The target was Peptidase E from Bacteroidota.

Target sequence: MKHLKYFTLLIVIPLLAFSVHKYYISLCEIEYVEEQKSIQITLGMFIDDLEVTLNKSNDTILNLATTDEVKNIDKYYKSYLNKHFKIIVNNKLQIYNYIGKEYDGDLVRFYLEITNIKSINSIEVINNCLFETFEDQENIIKIKANNINKTFYLNRKNDKGLLKF

Starting nanobody sequence, numbered sequentially: QVQLVESGGGLVQAGGSLRLSCAASGFTSKLRNAAWFRRAPGKEREFVAAIFFEIDETFYTDSVKGRFTISRDHAKNTVSLQMNSLRPEDTAVYYCAASTLGRLIEENYQYWGQGTRVTVSA

Predicted complex (target, then binder):
Amino acid sequence: MKHLKYFTLLIVIPLLAFSVHKYYISLCEIEYVEEQKSIQITLGMFIDDLEVTLNKSNDTILNLATTDEVKNIDKYYKSYLNKHFKIIVNNKLQIYNYIGKEYDGDLVRFYLEITNIKSINSIEVINNCLFETFEDQENIIKIKANNINKTFYLNRKNDKGLLKF
Amino acid sequence: QVQLVESGGGLVQAGGSLRLSCAASGFTSKLRNAAWFRRAPGKEREFVAAIFFEIDETFYTDSVKGRFTISRDHAKNTVSLQMNSLRPEDTAVYYCAASTLGRLIEENYQYWGQGTRVTVSA
Repeated sequence: MKHLKYFTLLIVIPLLAFSVHKYYISLCEIEYVEEQKSIQITLGMFIDDLEVTLNKSNDTILNLATTDEVKNIDKYYKSYLNKHFKIIVNNKLQIYNYIGKEYDGDLVRFYLEITNIKSINSIEVINNCLFETFEDQENIIKIKANNINKTFYLNRKNDKGLLKF
Repeated sequence: QVQLVESGGGLVQAGGSLRLSCAASGFTSKLRNAAWFRRAPGKEREFVAAIFFEIDETFYTDSVKGRFTISRDHAKNTVSLQMNSLRPEDTAVYYCAASTLGRLIEENYQYWGQGTRVTVSA
């Protein structure tokens, strides 16, 4: 019967509708503060996404943002950021200072700084944080420098944003 | 402690435009994002659009990208949804929601308006 074939196909479709709006994102703001000759960076991630990633990659349980959080958590954060978050200014890879972190609701914010930047002719950001864990991860980078505002939407297919002045 | 009031719903022909507004009052300083959800007849409530206040970044469900624009007026404590190129499938009750958390999932939204009806005729 022709109708039985079509009826079988229609039964499969409804099971896919239930969980369509979970966003895997990180939020990064980068500002060149010319008066201070510094690039100031705030990088926000969801605590639970970062925990899944760090626990898996380090084969451990870190207990982020709880009373059981490991004492040396900043060592894990620094190691992770140094591997997955890179800034290139005027074609030179930068070493940024880890100022600290803040837990705020379901987010962790990292505060980073690059000093002694007299001028910016170009800035490239590489950010593949969380891409290894979440296929749909999008890393949003907002750059404010030299009176220019630019936003990049990075993902597994393109983890880099380049802004030339 | 936060109150949300939607306005701007109504009847519009397919291809037309409509602008929804959401006014917030009360203790709004800790809100991190606002969103629009909608419930079509006989369907579950679904995410439409959100704006994340810290960086004014916007997010849209695929079916509305390029047609709808969410925006925020910081001074008036309002969030708006400009809906262009409307289709009959956009017919729904539209709800404004707000959250003190960053994750854009329905369960995190603590504050909801009562909804405004949008009807798009063929």

All structures and binding effects described here were computed, and would need testing by experiment.

The first design changed G to Y at position 102, in the binder's CDR3, and the predicted interface was plausibly more stable. Glycine had offered only a backbone hydrogen bond to target D106. Tyrosine kept that bond, lay against target F46 and L107, and hydrogen-bonded to target D104 and R109. A ring tipped with a hydroxyl seemed well suited to this hydrophobic patch with charged neighbors. The design became the parent sequence, the basis for further replacements and comparisons.

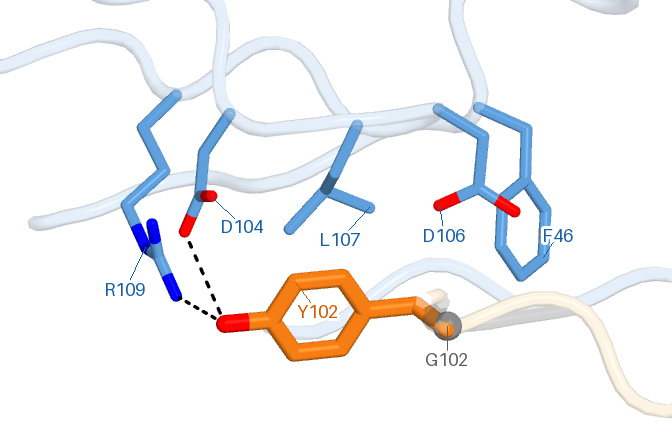
G to Y at position 102 beside target F46, D104, D106, L107 and R109, with the old residue gray, the new one orange and the target's residues blue. Here and below, any dashes link polar atoms that lie close in one sampled model; the description keeps to bonds found in a majority of the models.

With R changed to E at position 32, in CDR1, predicted binding dropped sharply. Arginine had formed a salt bridge with target D104. The variant could not be placed reliably on the target, so its contacts were unknown, but glutamate probably turned an attraction into a repulsion. The parent sequence kept R32.

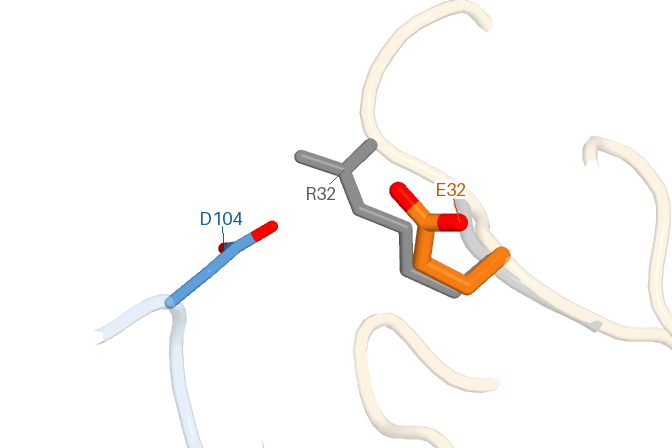
R to E at position 32, overlaid on the parent's pose near target D104.

The next design combined R to E at position 32 with L to D at position 101, and the prediction amounted to a heavy loss for binding. In the parent, binder R32 paired with target D104, while L101 in CDR3 rested on the target loop at G105 and D106. No dependable binding geometry emerged. Added carboxylates would be expected to suit this acidic stretch poorly, although E32 had been so damaging alone that the part played by D101 could not be judged. Neither was retained.

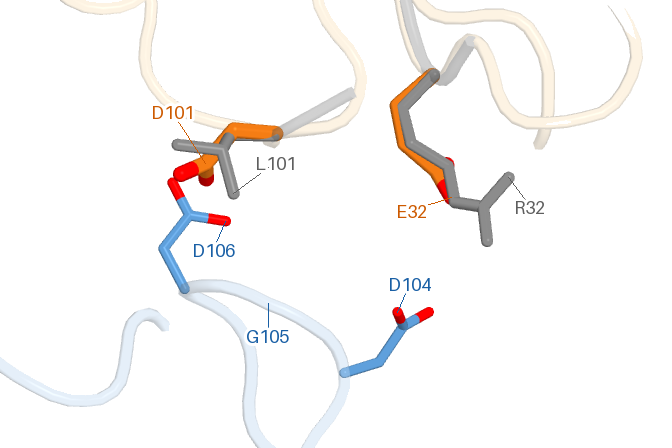
R to E at position 32 and L to D at position 101, overlaid on the parent's pose near target D104, G105 and D106.

The modeled complex suggested that F to I at position 52, together with L to P at position 104, tightened binding. In CDR2, phenylalanine had touched target I25 and L27, whereas isoleucine reached only L27. In CDR3, proline lay against target Y23 as leucine had. Binder Y60 also lost its backbone hydrogen bond to target Y23, and binder Y102 its packing against target F46, so the contacts did not explain the gain. Proline may have stiffened the loop in a useful shape, but neither replacement was tested alone. Both entered the parent sequence.

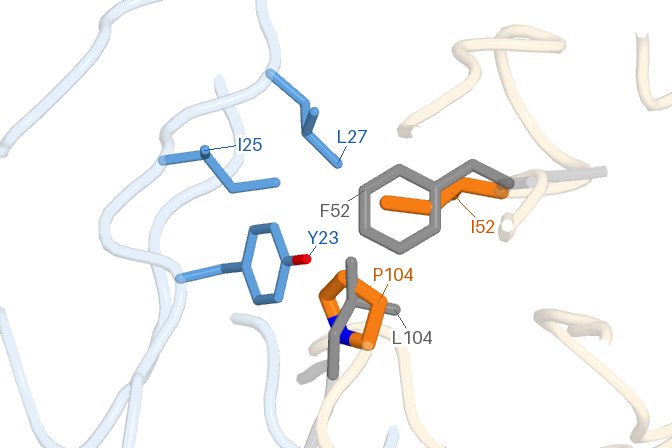
F to I at position 52 and L to P at position 104, with target Y23, I25 and L27.

Changing F to E at position 59, in CDR2, left the binder with a far lower predicted affinity than its parent. The ring had spanned target Y23, I25 and I140, while glutamate kept only Y23. Binder I52 and I55 lost their respective contacts with target L27 and E29, and binder F47 shifted from target Y23 to H21. A charged side chain was probably a poor cover for this largely nonpolar surface, and F59 stayed.

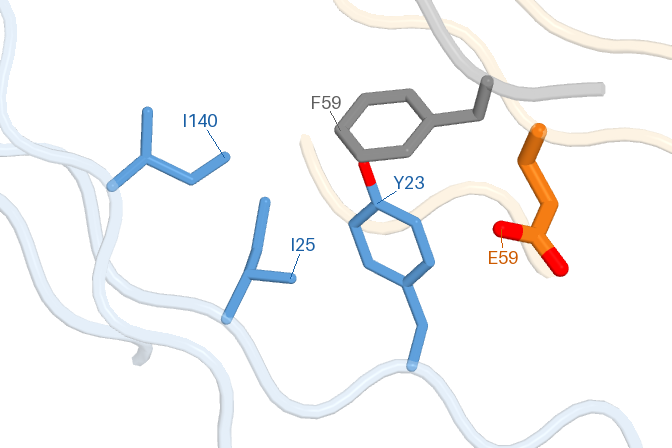
F to E at position 59, with target Y23, I25 and I140.

After Y to N at position 102 and I to H at position 105, the interface was predicted to be much less stable. Binder Y102 had packed against target D104 and L107 and hydrogen-bonded to D104 and R109, whereas binder I105 only grazed target H21, K22 and Y23. The new contacts could not be modeled with confidence. Losing the tyrosine's reach and ring seemed the likelier cause, though the effects were not separated. The design was set aside.

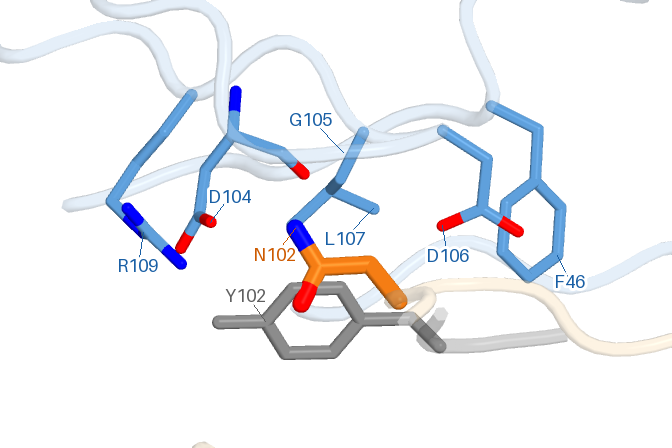
Y to N at position 102, overlaid on the parent's pose among target F46, D104, G105, D106, L107 and R109.

Given L to G at position 101, computed binding fell steeply. Leucine had covered target G105 and D106, but glycine scarcely reached D106. Binder R103 also lost its salt bridge to target D48, and a new hydrogen bond from binder N108 to target D106 apparently did not compensate. The leucine, which was kept, may have both supplied packing and steadied the neighboring part of CDR3.

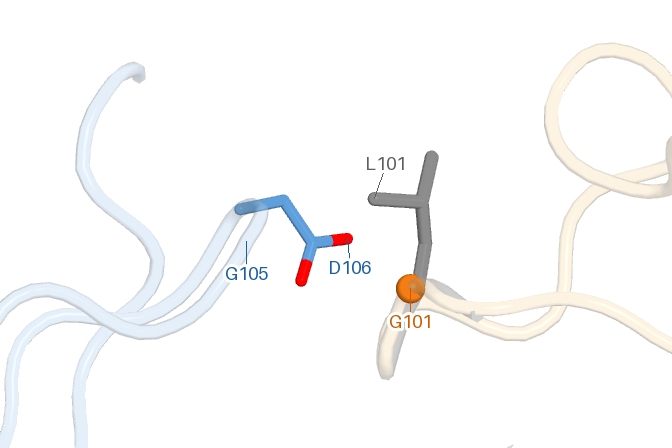
L to G at position 101, with target G105 and D106.

Taken together, F to I at position 59 and L to H at position 101 were a large predicted loss for binding. Binder I59 held on to target Y23 but not I25 or I140, and binder H101 touched target D106 but no longer G105. Either could have been responsible, though the contacts hinted that position 59 needed reach as well as hydrophobicity. The parent sequence was unchanged.

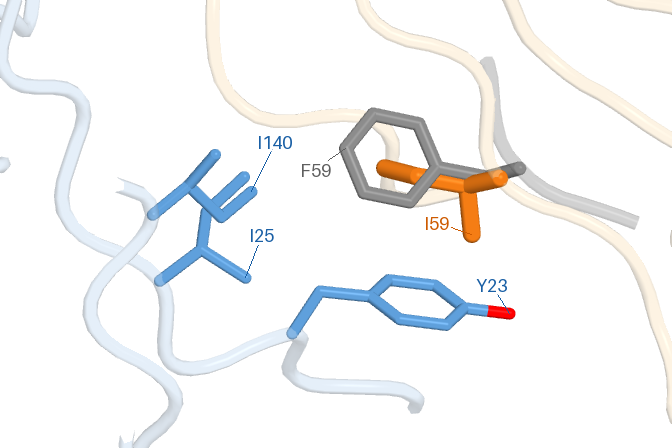
F to I at position 59, with target Y23, I25 and I140.

Modeling indicated that R to S at position 103 greatly loosened binding. This CDR3 arginine had formed salt bridges with D48 and D49 on a target helix, lain against target F46 and hydrogen-bonded to the backbone of target Y23, while its own backbone bonded to target D106. The variant found no convincing placement. Short and uncharged, serine presumably could not replace those side-chain interactions, and R103 remained.

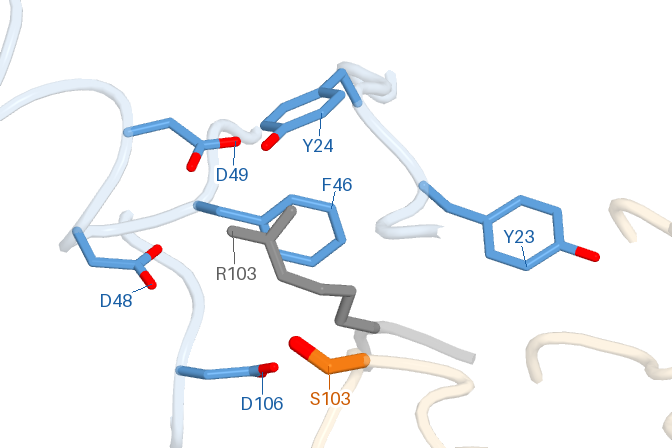
R to S at position 103, overlaid on the parent's pose near target Y23, F46, D48, D49 and D106.

Changing I to T at position 105 left the binder about equal to its parent in expected affinity. Isoleucine had brushed target H21, K22 and Y23, and threonine brushed only H21. With so little packing at stake, a smaller, more polar side chain seemed to cost little. The replacement was not carried forward.

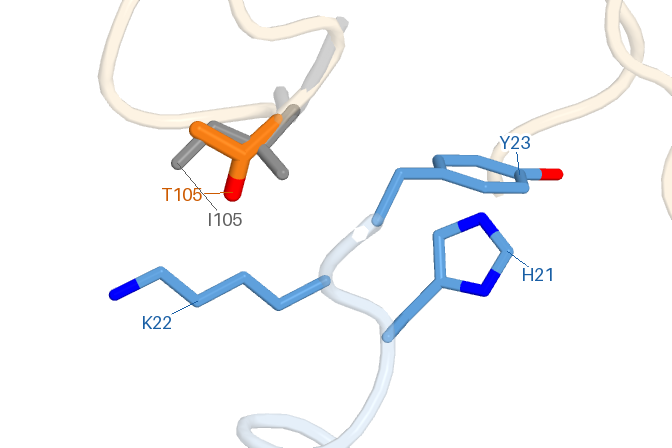
I to T at position 105, with target H21, K22 and Y23.

After I to V at position 105, the modeled interface was plausibly as stable as before. Valine kept faint contact with target H21 and Y23 and lost it with K22, again consistent with a peripheral position. The parent sequence retained I105.

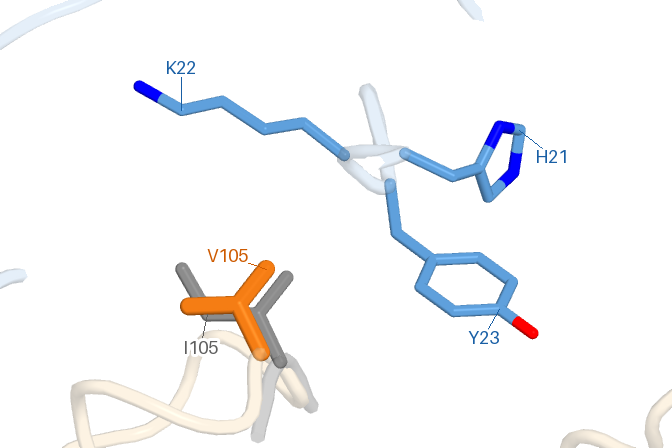
I to V at position 105, with target H21, K22 and Y23.

With R changed to H at position 103, predicted binding dropped a long way. Histidine preserved the packing against target F46 and the hydrogen bonds to target Y23 and D106, and added contact with target K22. However, the salt bridges to target D48 and D49 vanished, as did the contact of binder I52 with target L27. This pointed to arginine's long reach and positive charge as its main contribution, and it was kept.

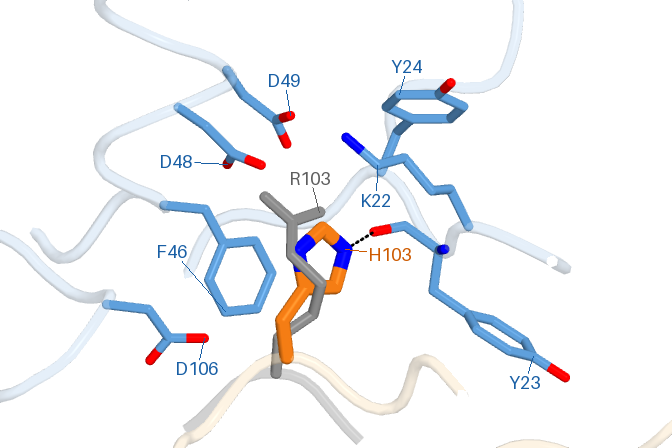
R to H at position 103, with target K22, Y23, F46, D48, D49 and D106.

The replacement of E to A at position 57, in CDR2, counted as a predicted gain for binding. Glutamate had formed a salt bridge with target K142, hydrogen-bonded to Y153 and packed against I140 and Y153. Alanine kept only the I140 contact, and binder I52 lost touch with target L27. Yet binder E54 now packed against target L27 and L107 and no longer sat near the like charge of target E29, while binder I55 gained target C28. The small side chain may have let CDR2 settle more favorably on the target's strands. This design became the parent sequence.

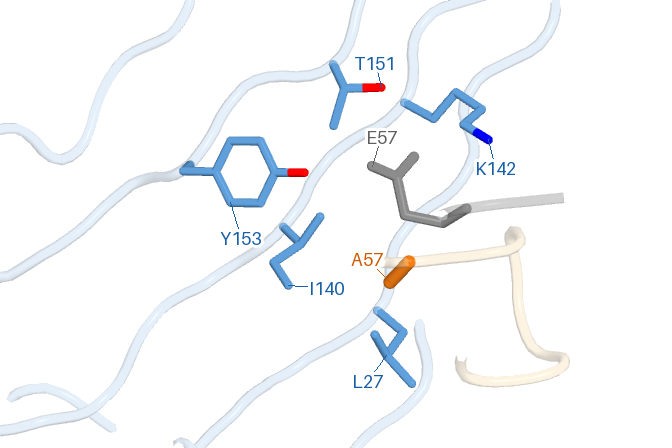
E to A at position 57, with target L27, I140, K142, T151 and Y153.

The modeled complex suggested that R to K at position 32, combined with Y to E at position 102, loosened binding. Lysine kept the salt bridge to target D104 but lay near the positive charge of target R109. Glutamate still touched target F46 and L107 and formed a salt bridge with R109, but gave up the tyrosine's packing and hydrogen bond with D104. In CDR2, contacts with target L27 and Y153 were gained and others with L107 and E29 were lost. The decline could not be assigned to either replacement, and neither was kept.

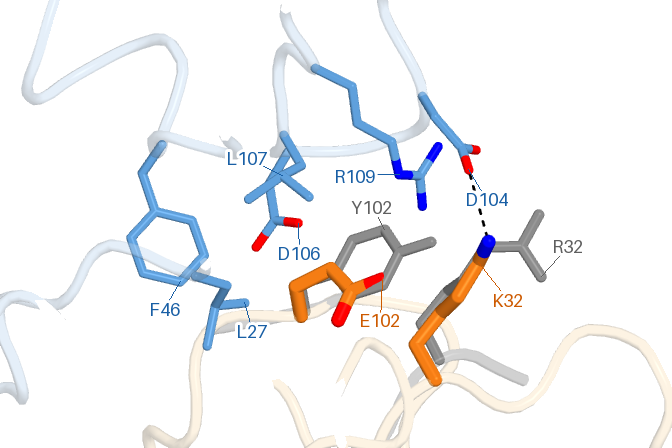
R to K at position 32 and Y to E at position 102, with target L27, F46, D104, D106, L107 and R109.

Changing R to V at position 103 rendered the design a far weaker binder in the prediction. No trustworthy arrangement of the complex was obtained. Like serine and histidine, valine lacked a long, positively charged side chain to reach target D48 and D49, a likely common reason for their outcomes. Arginine stayed.

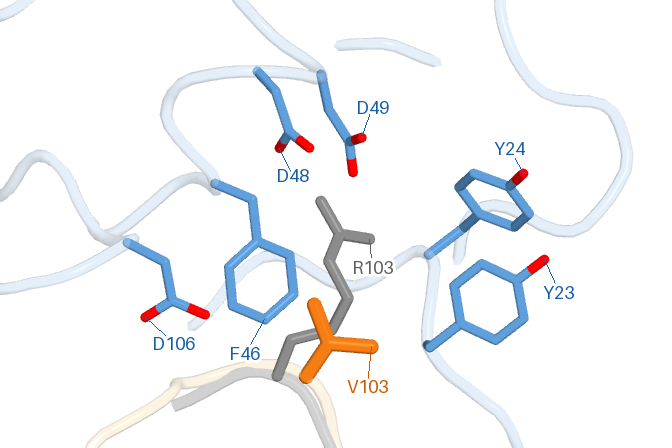
R to V at position 103, overlaid on the parent's pose near target Y23, F46, D48, D49 and D106.

The best design of the series carried F to I at position 52, E to A at position 57, G to Y at position 102 and L to P at position 104. Its interface was modeled with confidence, and its predicted binding was far better than that of the starting nanobody.

Final sequence: QVQLVESGGGLVQAGGSLRLSCAASGFTSKLRNAAWFRRAPGKEREFVAAIIFEIDATFYTDSVKGRFTISRDHAKNTVSLQMNSLRPEDTAVYYCAASTLYRPIEENYQYWGQGTRVTVSA

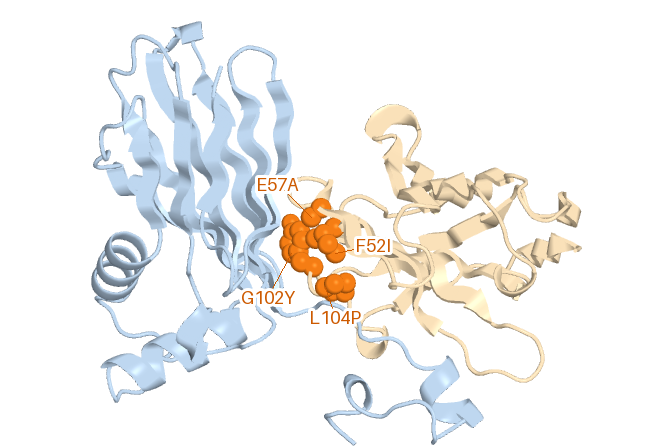
The whole final complex, with the target pale blue, the binder pale orange and side chains that differ from the start shown as orange spheres.

Against this target, the predictions favored a binder that met the acidic residues with positive charge: R103 for target D48 and D49, and R32 for target D104. They also favored leucine at binder position 101 over the target's G105 and D106 loop, and tyrosine at 102 to combine packing on target F46 and L107 with hydrogen bonds to D104 and R109. In CDR2 they favored an aromatic F59 over target I25 and I140 and a small residue at 57, with binder E54 and I55 lying against the strand around target L27. Binder I52 and P104 were supported only as a pair, and position 105 tolerated threonine or valine. The clearest changes to avoid were an acidic residue at 32 or 59, removal of the side chain at 101, and loss of the arginine at 103.